# Side-chain replacements in a minibinder against a Bacillota DUF2383 protein

The starting design is a 63-residue helical minibinder that rests its first and third helices against a DUF2383 domain-containing protein from Bacillota. All structures and binding outcomes described here come from computation, not experiment.

Target: MNENEEILEYIYQTSNMGMQSTKDLINSLKGKDNKIKKLVEEIEKNYEKYAKETEKLLNRQELKAKPIGMMAKAMSKMSINKEMISDNSDANIADMLIQGLTMGNLELSKHIDNYEKTADKKIINLAKNLKKFGEEYIEKLKNYL

Starting design: MSKEERFEKILERAEKAYSLMRRFVDNGDESALDEFMEILSGSSSFTLVGLFFAMFVERKKDR

Predicted starting complex, target first:
């Protein structure tokens, strides 16, 4: 697997996981008056955008876009539902999302550092934009802690 | 605890979890996996950390 494929697969899979987990969060907030709802929806829409864009790029290279598996989807729904029963506060939701975005950005930084000089510039810029999205939303999420 | 203190603790937990995950996935470090599982079993919001772990293990198997 070459550098472009490695980065694109990571961006696709991390965006797909982010999209699934934020959708599960949004569903758990139905009927509740949480102030963080709109911010979670913004995050979900951003992940959806990156997943769609990255899927197109993978398909152009005749690579199969590999979404997260059925087990991971089931784990996301079950884990988030359980956590929201325990603590459905805005602060806990912000805590959870900051952790996920931080881990996602640490891995993005590793890919950028490893491949910036050898991968396609367009693909590195996509990774950098996803990292900036994470940084922007971590900052916004801090207000809800 | 202030928002800033809580934020810093969240970052420290996430960075440690990420490091442990990389040690296990990259090197097969079983003690890092044990530490990672202890972090997950603690209270608080580690749900997404566990999902990242599952994703990284799945990606490694496809290599």
């Amino acid at each position: 697997m070459n550098e472009n494929e490695e980065i694109l697969e990571y961006i696709y899979q991390t965006s797909n996981m982010g999209m699934q987990s934020t959708k599960d969060l949004i569903n758990s907030l139905k009927g509740k008056d949480n102030k963080i709802k709109k911010l979670v929806e913004e995050i979900e829409k951003n992940y959806e955008k990156y997943a769609k864009e990255t899927e197109k790029l993978l398909n152009r290279q005749e690579l199969k876009a590999k979404p997260i598996g059925m087990m991971a989807k089931a784990m996301s729904k079950m884990s988030i539902n359980k956590e929201m029963i325990s603590d459905n506060s805005d602060a806990n939701i912000a805590d959870m999302l900051i952790q996920g975005l931080t881990m996602g950005n640490l891995e993005l930084s590793k890919h950028i550092d490893n491949y910036e000089k050898t991968a396609d510039k367009k693909i590195i810029n996509l990774a950098k934009n996803l990292k900036k999205f994470g940084e922007e939303y971590i900052e916004k999420l801090k207000n809800y802690l | 605890m202030s928002k800033e203190e809580r934020f810093e603790k969240i970052l420290e937990r996430a960075e440690k979890a990420y490091s442990l995950m990389r040690r296990f996935v990259d090197n097969g470090d079983e003690s890092a996996l044990d530490e990672f599982m202890e972090i997950l079993s603690g209270s608080s919001s580690f749900t997404l950390v566990g999902l990242f772990f599952a994703m990284f293990v799945e990606r490694k198997k496809d290599r």

Binder helix 1 follows the target's helical stretch from D95 to E107, with F7 reaching toward target I138, K142 and L145. Binder helix 3 places L48, V49 and F52 around target M96, G100 and M103, then continues past target M17, Q13 and Y10. Salt bridges link the binder to target E6, E9, D95 and E107.

Each trial modifies the best design so far, called the template, and is compared with it. Replacements always refer to the binder.

## 1. E5D/A14S/F46K

E5D/A14S/F46K is predicted to be neutral. Binder position 5 has no steady contact with either acid, and serine at 14 is small enough to fit against target Q99 and T102 as alanine does. In the loop before helix 3, lysine gives up the contact of F46 with target Q99, which suggests that this ring contributes little. The starting design remains the template.

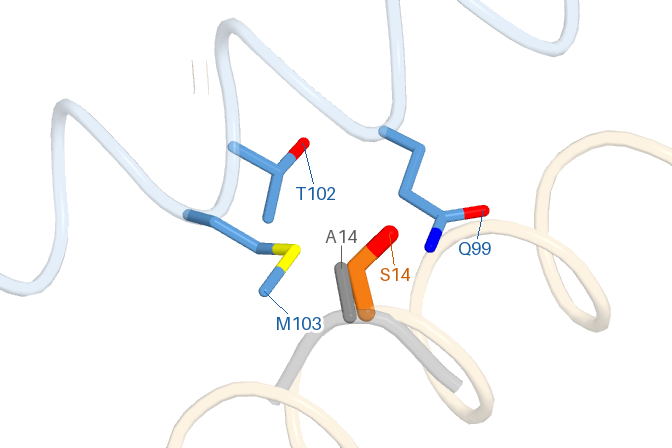
A14S near target Q99, T102 and M103, with the old side chain gray, the new one orange and target residues blue. Dashes in these pictures mark polar contacts in a single prediction; only those that persist from model to model count as bonds in the text.

## 2. T47A

On its own, T47A scores level with the template. Threonine, at the start of binder helix 3, touches target S79 and I80, whereas alanine reaches only S79. The hydroxyl and extra methyl group appear dispensable, and the template is unchanged.

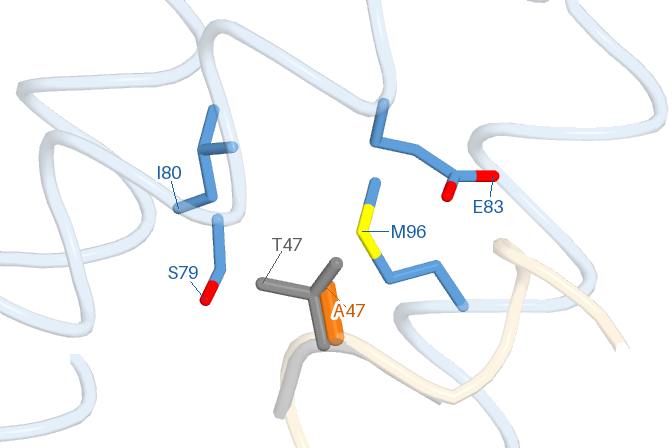
T47A beside target S79, I80, E83 and M96.

## 3. L11I/R22K/S44R/T47A

The combination L11I/R22K/S44R/T47A scores above the template. Binder I11 keeps the contact with target T102, and A47 again touches S79. K22 preserves the salt bridge to target E107 without sitting close to target K110, as arginine did. In the loop, S44 only grazes target E83, while R44 also brushes D87 and Q99.

Less repulsion at 22 and a positive charge near acidic residues at 44 could both help, but neither is tested alone. All four replacements enter the template.

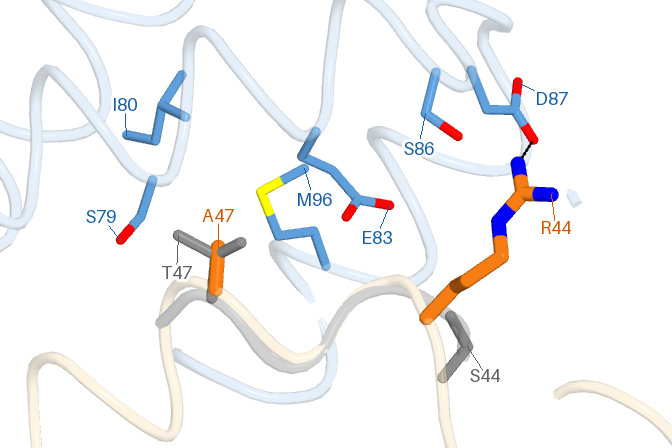
T47A and S44R with target S79, I80, E83, S86, D87 and M96.

## 4. I10M/Y18L/V49N/F52Y

I10M/Y18L/V49N/F52Y is predicted to be strongly deleterious. The variant cannot be placed on the target with confidence, so only the old contacts are informative. Binder I10 lies against target D95, I98, Q99 and L145, and Y18 covers M103 and L106 while hydrogen bonding to E107. Binder V49 and F52 both meet target M103, with the ring also touching M17, G100 and G104.

An amide at 49 and a hydroxyl at 52 would bring polar groups into a largely nonpolar patch. That is a plausible cost, although both helices change at once and no single cause can be assigned. The template stays.

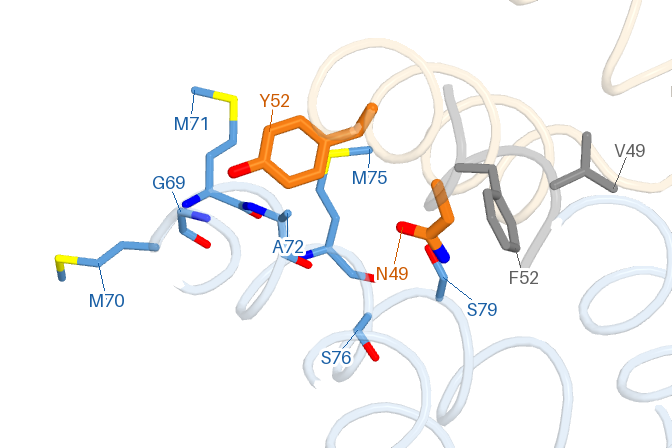
F52Y and V49N, with the variant laid onto the earlier pose, shown with target G69, M70, M71, A72, M75, S76 and S79.

## 5. G50L

The single replacement G50L is predicted to be beneficial. Glycine in binder helix 3 has no steady target contact, and leucine only skims target S79. Nearby, binder A47 gains contact with target I80, S45 shifts its side-chain hydrogen bonding from target N92 to E83 and Q99, and F46 leaves Q99.

So light a touch by leucine hardly explains the gain. Leucine favors a helix much more than glycine does, so it may steady this segment and the adjoining loop. L50 is carried forward.

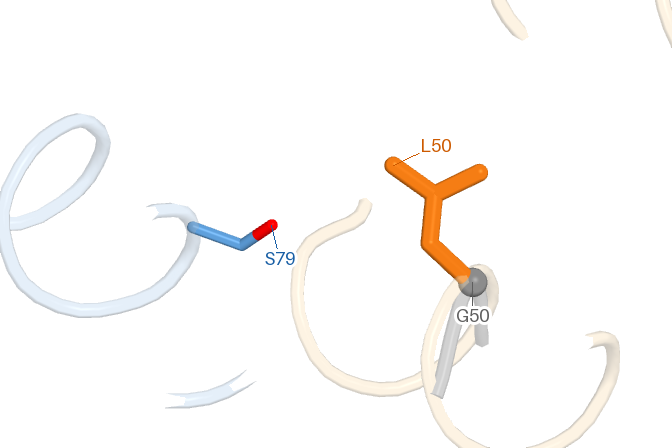
G50L next to target S79.

## 6. L51Q

With L51Q, the design scores about the same as the template. Glutamine retains the contacts of leucine with target M17 and S76 and adds hydrogen bonds to target S21 and S76. These may simply repay the cost of taking an amide out of water. The template keeps L51 at this stage.

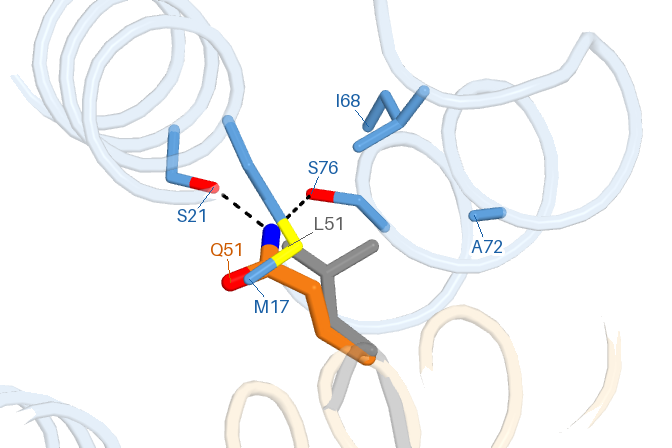
L51Q among target M17, S21, I68, A72 and S76.

## 7. E4D/V49A/L51Q

E4D/V49A/L51Q scores below the template. Binder D4 forms a salt bridge to target K142 that E4 lacked, and Q51 again hydrogen bonds to target S21 and S76. A49 still touches target M103, but offers less nonpolar surface than valine, and binder S45 loses its side-chain hydrogen bond to target Q99.

Since L51Q alone is neutral, suspicion falls on the other two replacements, with thinner packing at 49 the more obvious candidate. None is retained.

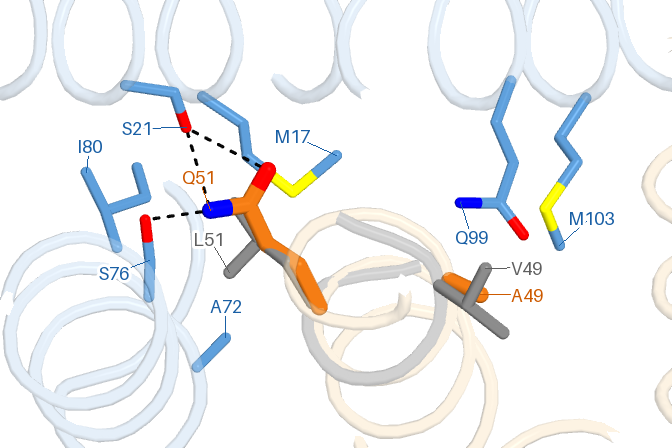
L51Q and V49A with target M17, S21, A72, S76, I80, Q99 and M103.

## 8. R23K

The predicted effect of R23K is neutral. This position in binder helix 1 makes no steady target contact with either side chain, and the charge is conserved. Binder S45 trades a hydrogen bond to target Q99 for one to N92, with no apparent consequence. R23 stays in the template.

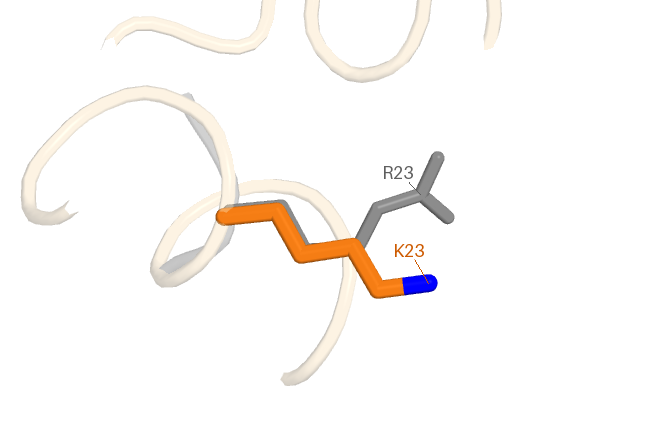
R23K, with no target residue near enough to be drawn.

## 9. F7H/I10L/R44L/F52Y

F7H/I10L/R44L/F52Y scores far below the template. The binder adopts a different pose, in which H7 keeps target I98, K142 and L145 but loses I138. L10 has the same partners as isoleucine, and L44 merely grazes target E83, where arginine hydrogen bonded to S86.

The largest change is at binder 52. Phenylalanine sits among target M17, G100, M103 and G104, whereas tyrosine leaves that site and just reaches M75. F52Y is common to this trial and trial 4, suggesting that the site accommodates a hydroxyl poorly, though other replacements accompany it each time. The template is kept.

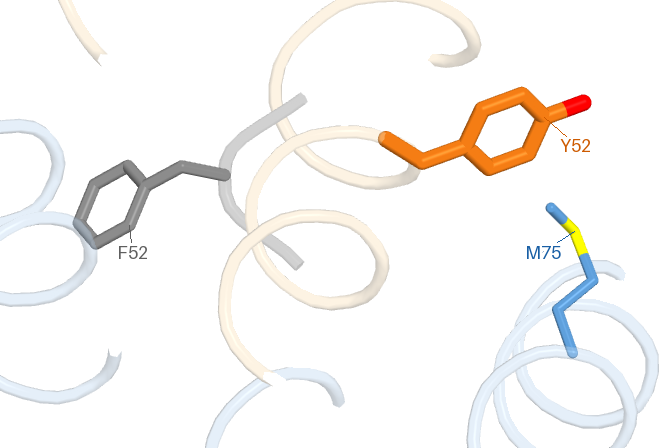
F52Y near target M75, with the old binder laid onto the new pose.

## 10. A14M/S45A/A47I/F52L

For A14M/S45A/A47I/F52L, the prediction is strongly deleterious. Binder M14 keeps target Q99 and T102 as neighbors, while A45 loses the serine's hydrogen bonds to target E83 and Q99. The bulkier I47 extends to target M75 and S76 but loses a backbone hydrogen bond to E83. L52 touches target M17 and M103 without reaching G100 or G104, and binder L48 loses target M96 and L97.

Glycines leave a shallow hollow on a helix surface, which a flat ring may fill better than leucine. Lost loop bonds or crowding at 14 and 47 could also contribute. The variant is set aside.

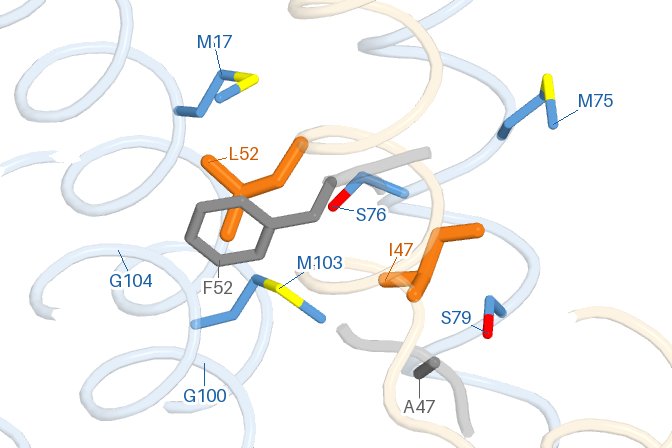
F52L and A47I with target M17, M75, S76, S79, G100, M103 and G104.

## 11. F46K/L51Q/M55F

Together, F46K/L51Q/M55F score above the template. Binder K46 keeps the backbone hydrogen bond to target E83, and Q51 adds a hydrogen bond to target S76. F55 preserves the contacts of methionine with target Y10, Q13 and M17 and extends to I68. Binder L50 and A54 also gain contact with target M75 and M71, respectively.

F46K was part of a neutral trial and L51Q was neutral alone, so the broader ring at 55 is a reasonable explanation. It is not isolated, however, and the replacements may cooperate. All three join the template.

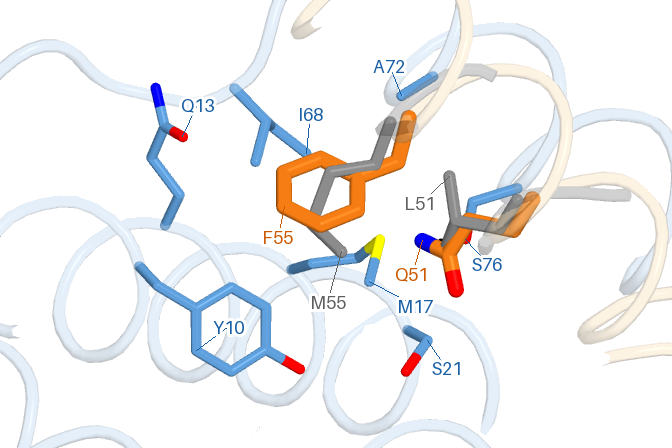
M55F and L51Q with target Y10, Q13, M17, S21, I68, A72 and S76.

## 12. E4R/A54S/R63K

E4R/A54S/R63K scores on a par with the template. Binder E4 now has a salt bridge to target K142, which arginine gives up. S54 keeps target A72 but loses M71, and K63 maintains the salt bridge to target E6. Binder E58 gains a hydrogen bond to the backbone of target G69. The lost contacts appear minor or compensated, and the template stands.

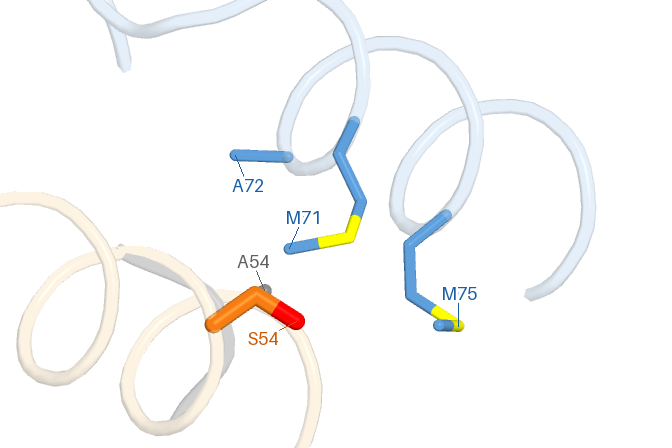
A54S beside target M71, A72 and M75.

## 13. Y18F/Q51T/F56L/R59H

The set Y18F/Q51T/F56L/R59H is predicted to be neutral. Binder F18 loses the hydrogen bond to target E107 but adds contact with M103 and K110. T51 still touches target M17 and hydrogen bonds to the backbone of S76. L56 largely withdraws from target E107, and H59 keeps the hydrogen bond to Q13 while losing Y10 and the salt bridge to E6.

These positions seem fairly tolerant, although gains and losses may cancel. Nothing is carried forward.

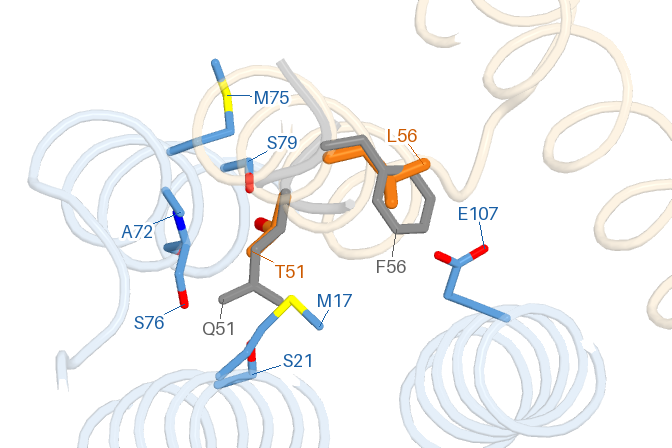
Q51T and F56L with target M17, S21, A72, M75, S76, S79 and E107.

## 14. A14S

A14S alone scores much like the template. Serine remains against target T102 but loses the contact with Q99. In agreement with trial 1, either small side chain appears to fit this part of binder helix 1. Alanine stays.

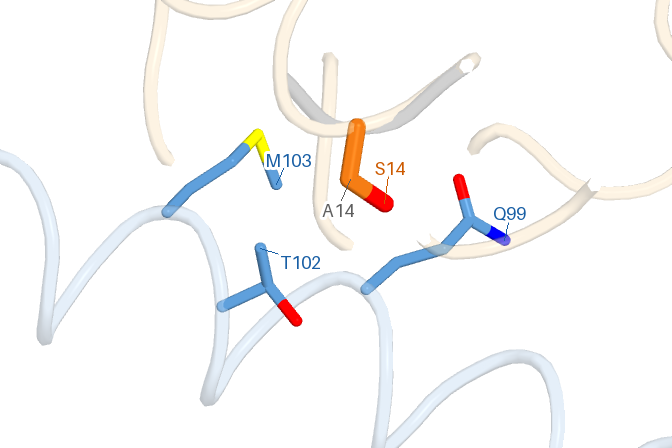
A14S facing target Q99, T102 and M103.

## 15. V49A

By itself, V49A is predicted to be deleterious. Alanine still touches target M103, and binder Y18 and M21 gain contact with that methionine, but binder S45 loses its side-chain hydrogen bond to target Q99, as in trial 7. The branched valine probably fills the space beside M103 better and may help position the loop. This replacement could account for the earlier result too. V49 is kept.

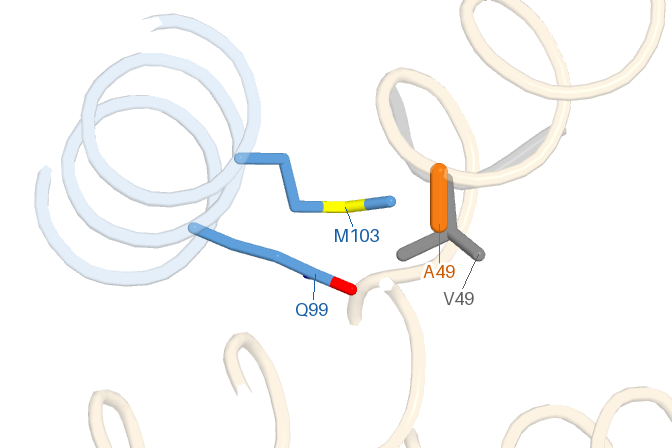
V49A near target Q99 and M103.

## 16. K3E/K22E/V49L

K3E/K22E/V49L scores below the template. Binder K3 touches target L145 and hydrogen bonds to the backbone of N143, whereas glutamate loses that bond and only skims K142 and L145. E22 exchanges the salt bridge with target E107 for one with K110. L49 reaches target Q99 as well as M103, while binder L48 loses target I80 and A54 loses M71.

The charge reversals may be costly, or the larger leucine may nudge helix 3 out of place; the trial does not separate these possibilities. The template is unchanged.

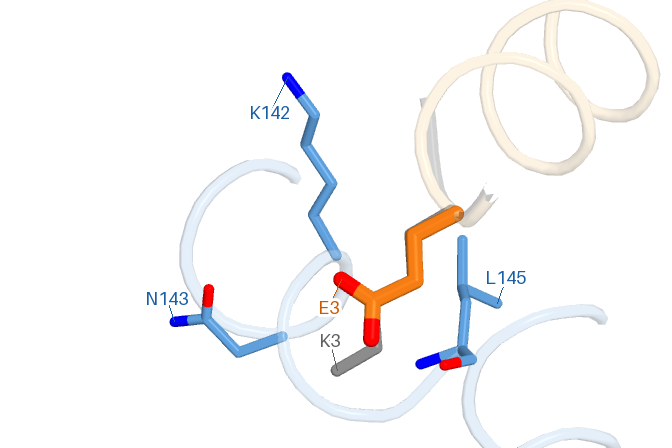
K3E near target K142, N143 and L145.

## The final design

The best design is the template from trial 11, carrying L11I/R22K/S44R/F46K/T47A/G50L/L51Q/M55F. It scores far above the starting design, and its interface is predicted with confidence.

Final design: MSKEERFEKIIERAEKAYSLMKRFVDNGDESALDEFMEILSGSRSKALVLQFFAFFVERKKDR

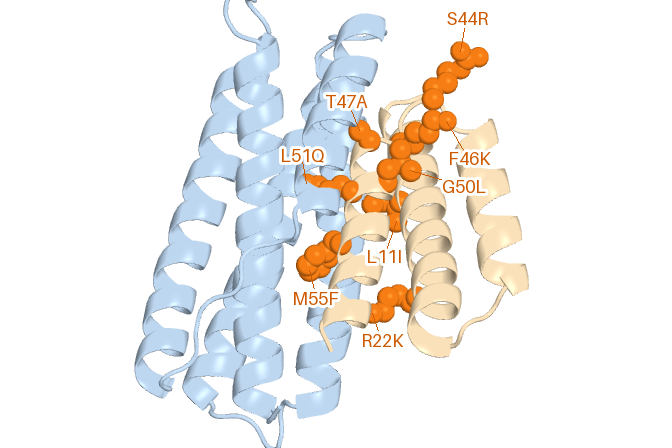
The final complex, with the target pale blue, the binder pale orange and side chains that differ from the start as orange spheres.

## What the target favors

The predictions favor a nonpolar center around target M17, G100, M103 and G104, covered by binder L48, V49 and F52. Valine is preferred over alanine at 49, and every variant that replaces F52 fares much worse, although always alongside other changes. Helix 3 also benefits from leucine in place of glycine at 50. The best design has a ring at 55 reaching target Y10 and I68, while 51 accepts leucine or a polar partner for target S76.

On helix 1, the favored arrangement has hydrophobic F7 and I10 against target I98 and L145, a small residue at 14 and an aromatic one at 18. Around the edge, it keeps binder K3 by target N143, positive charges facing target D95, E107 and E6, and S45 hydrogen bonded to target Q99.

The predictions argue against shrinking 49 and, less directly, against polar groups in the nonpolar center or the combined charge reversals at 3 and 22. Extra hydrogen bonds or salt bridges do not by themselves ensure stronger predicted binding.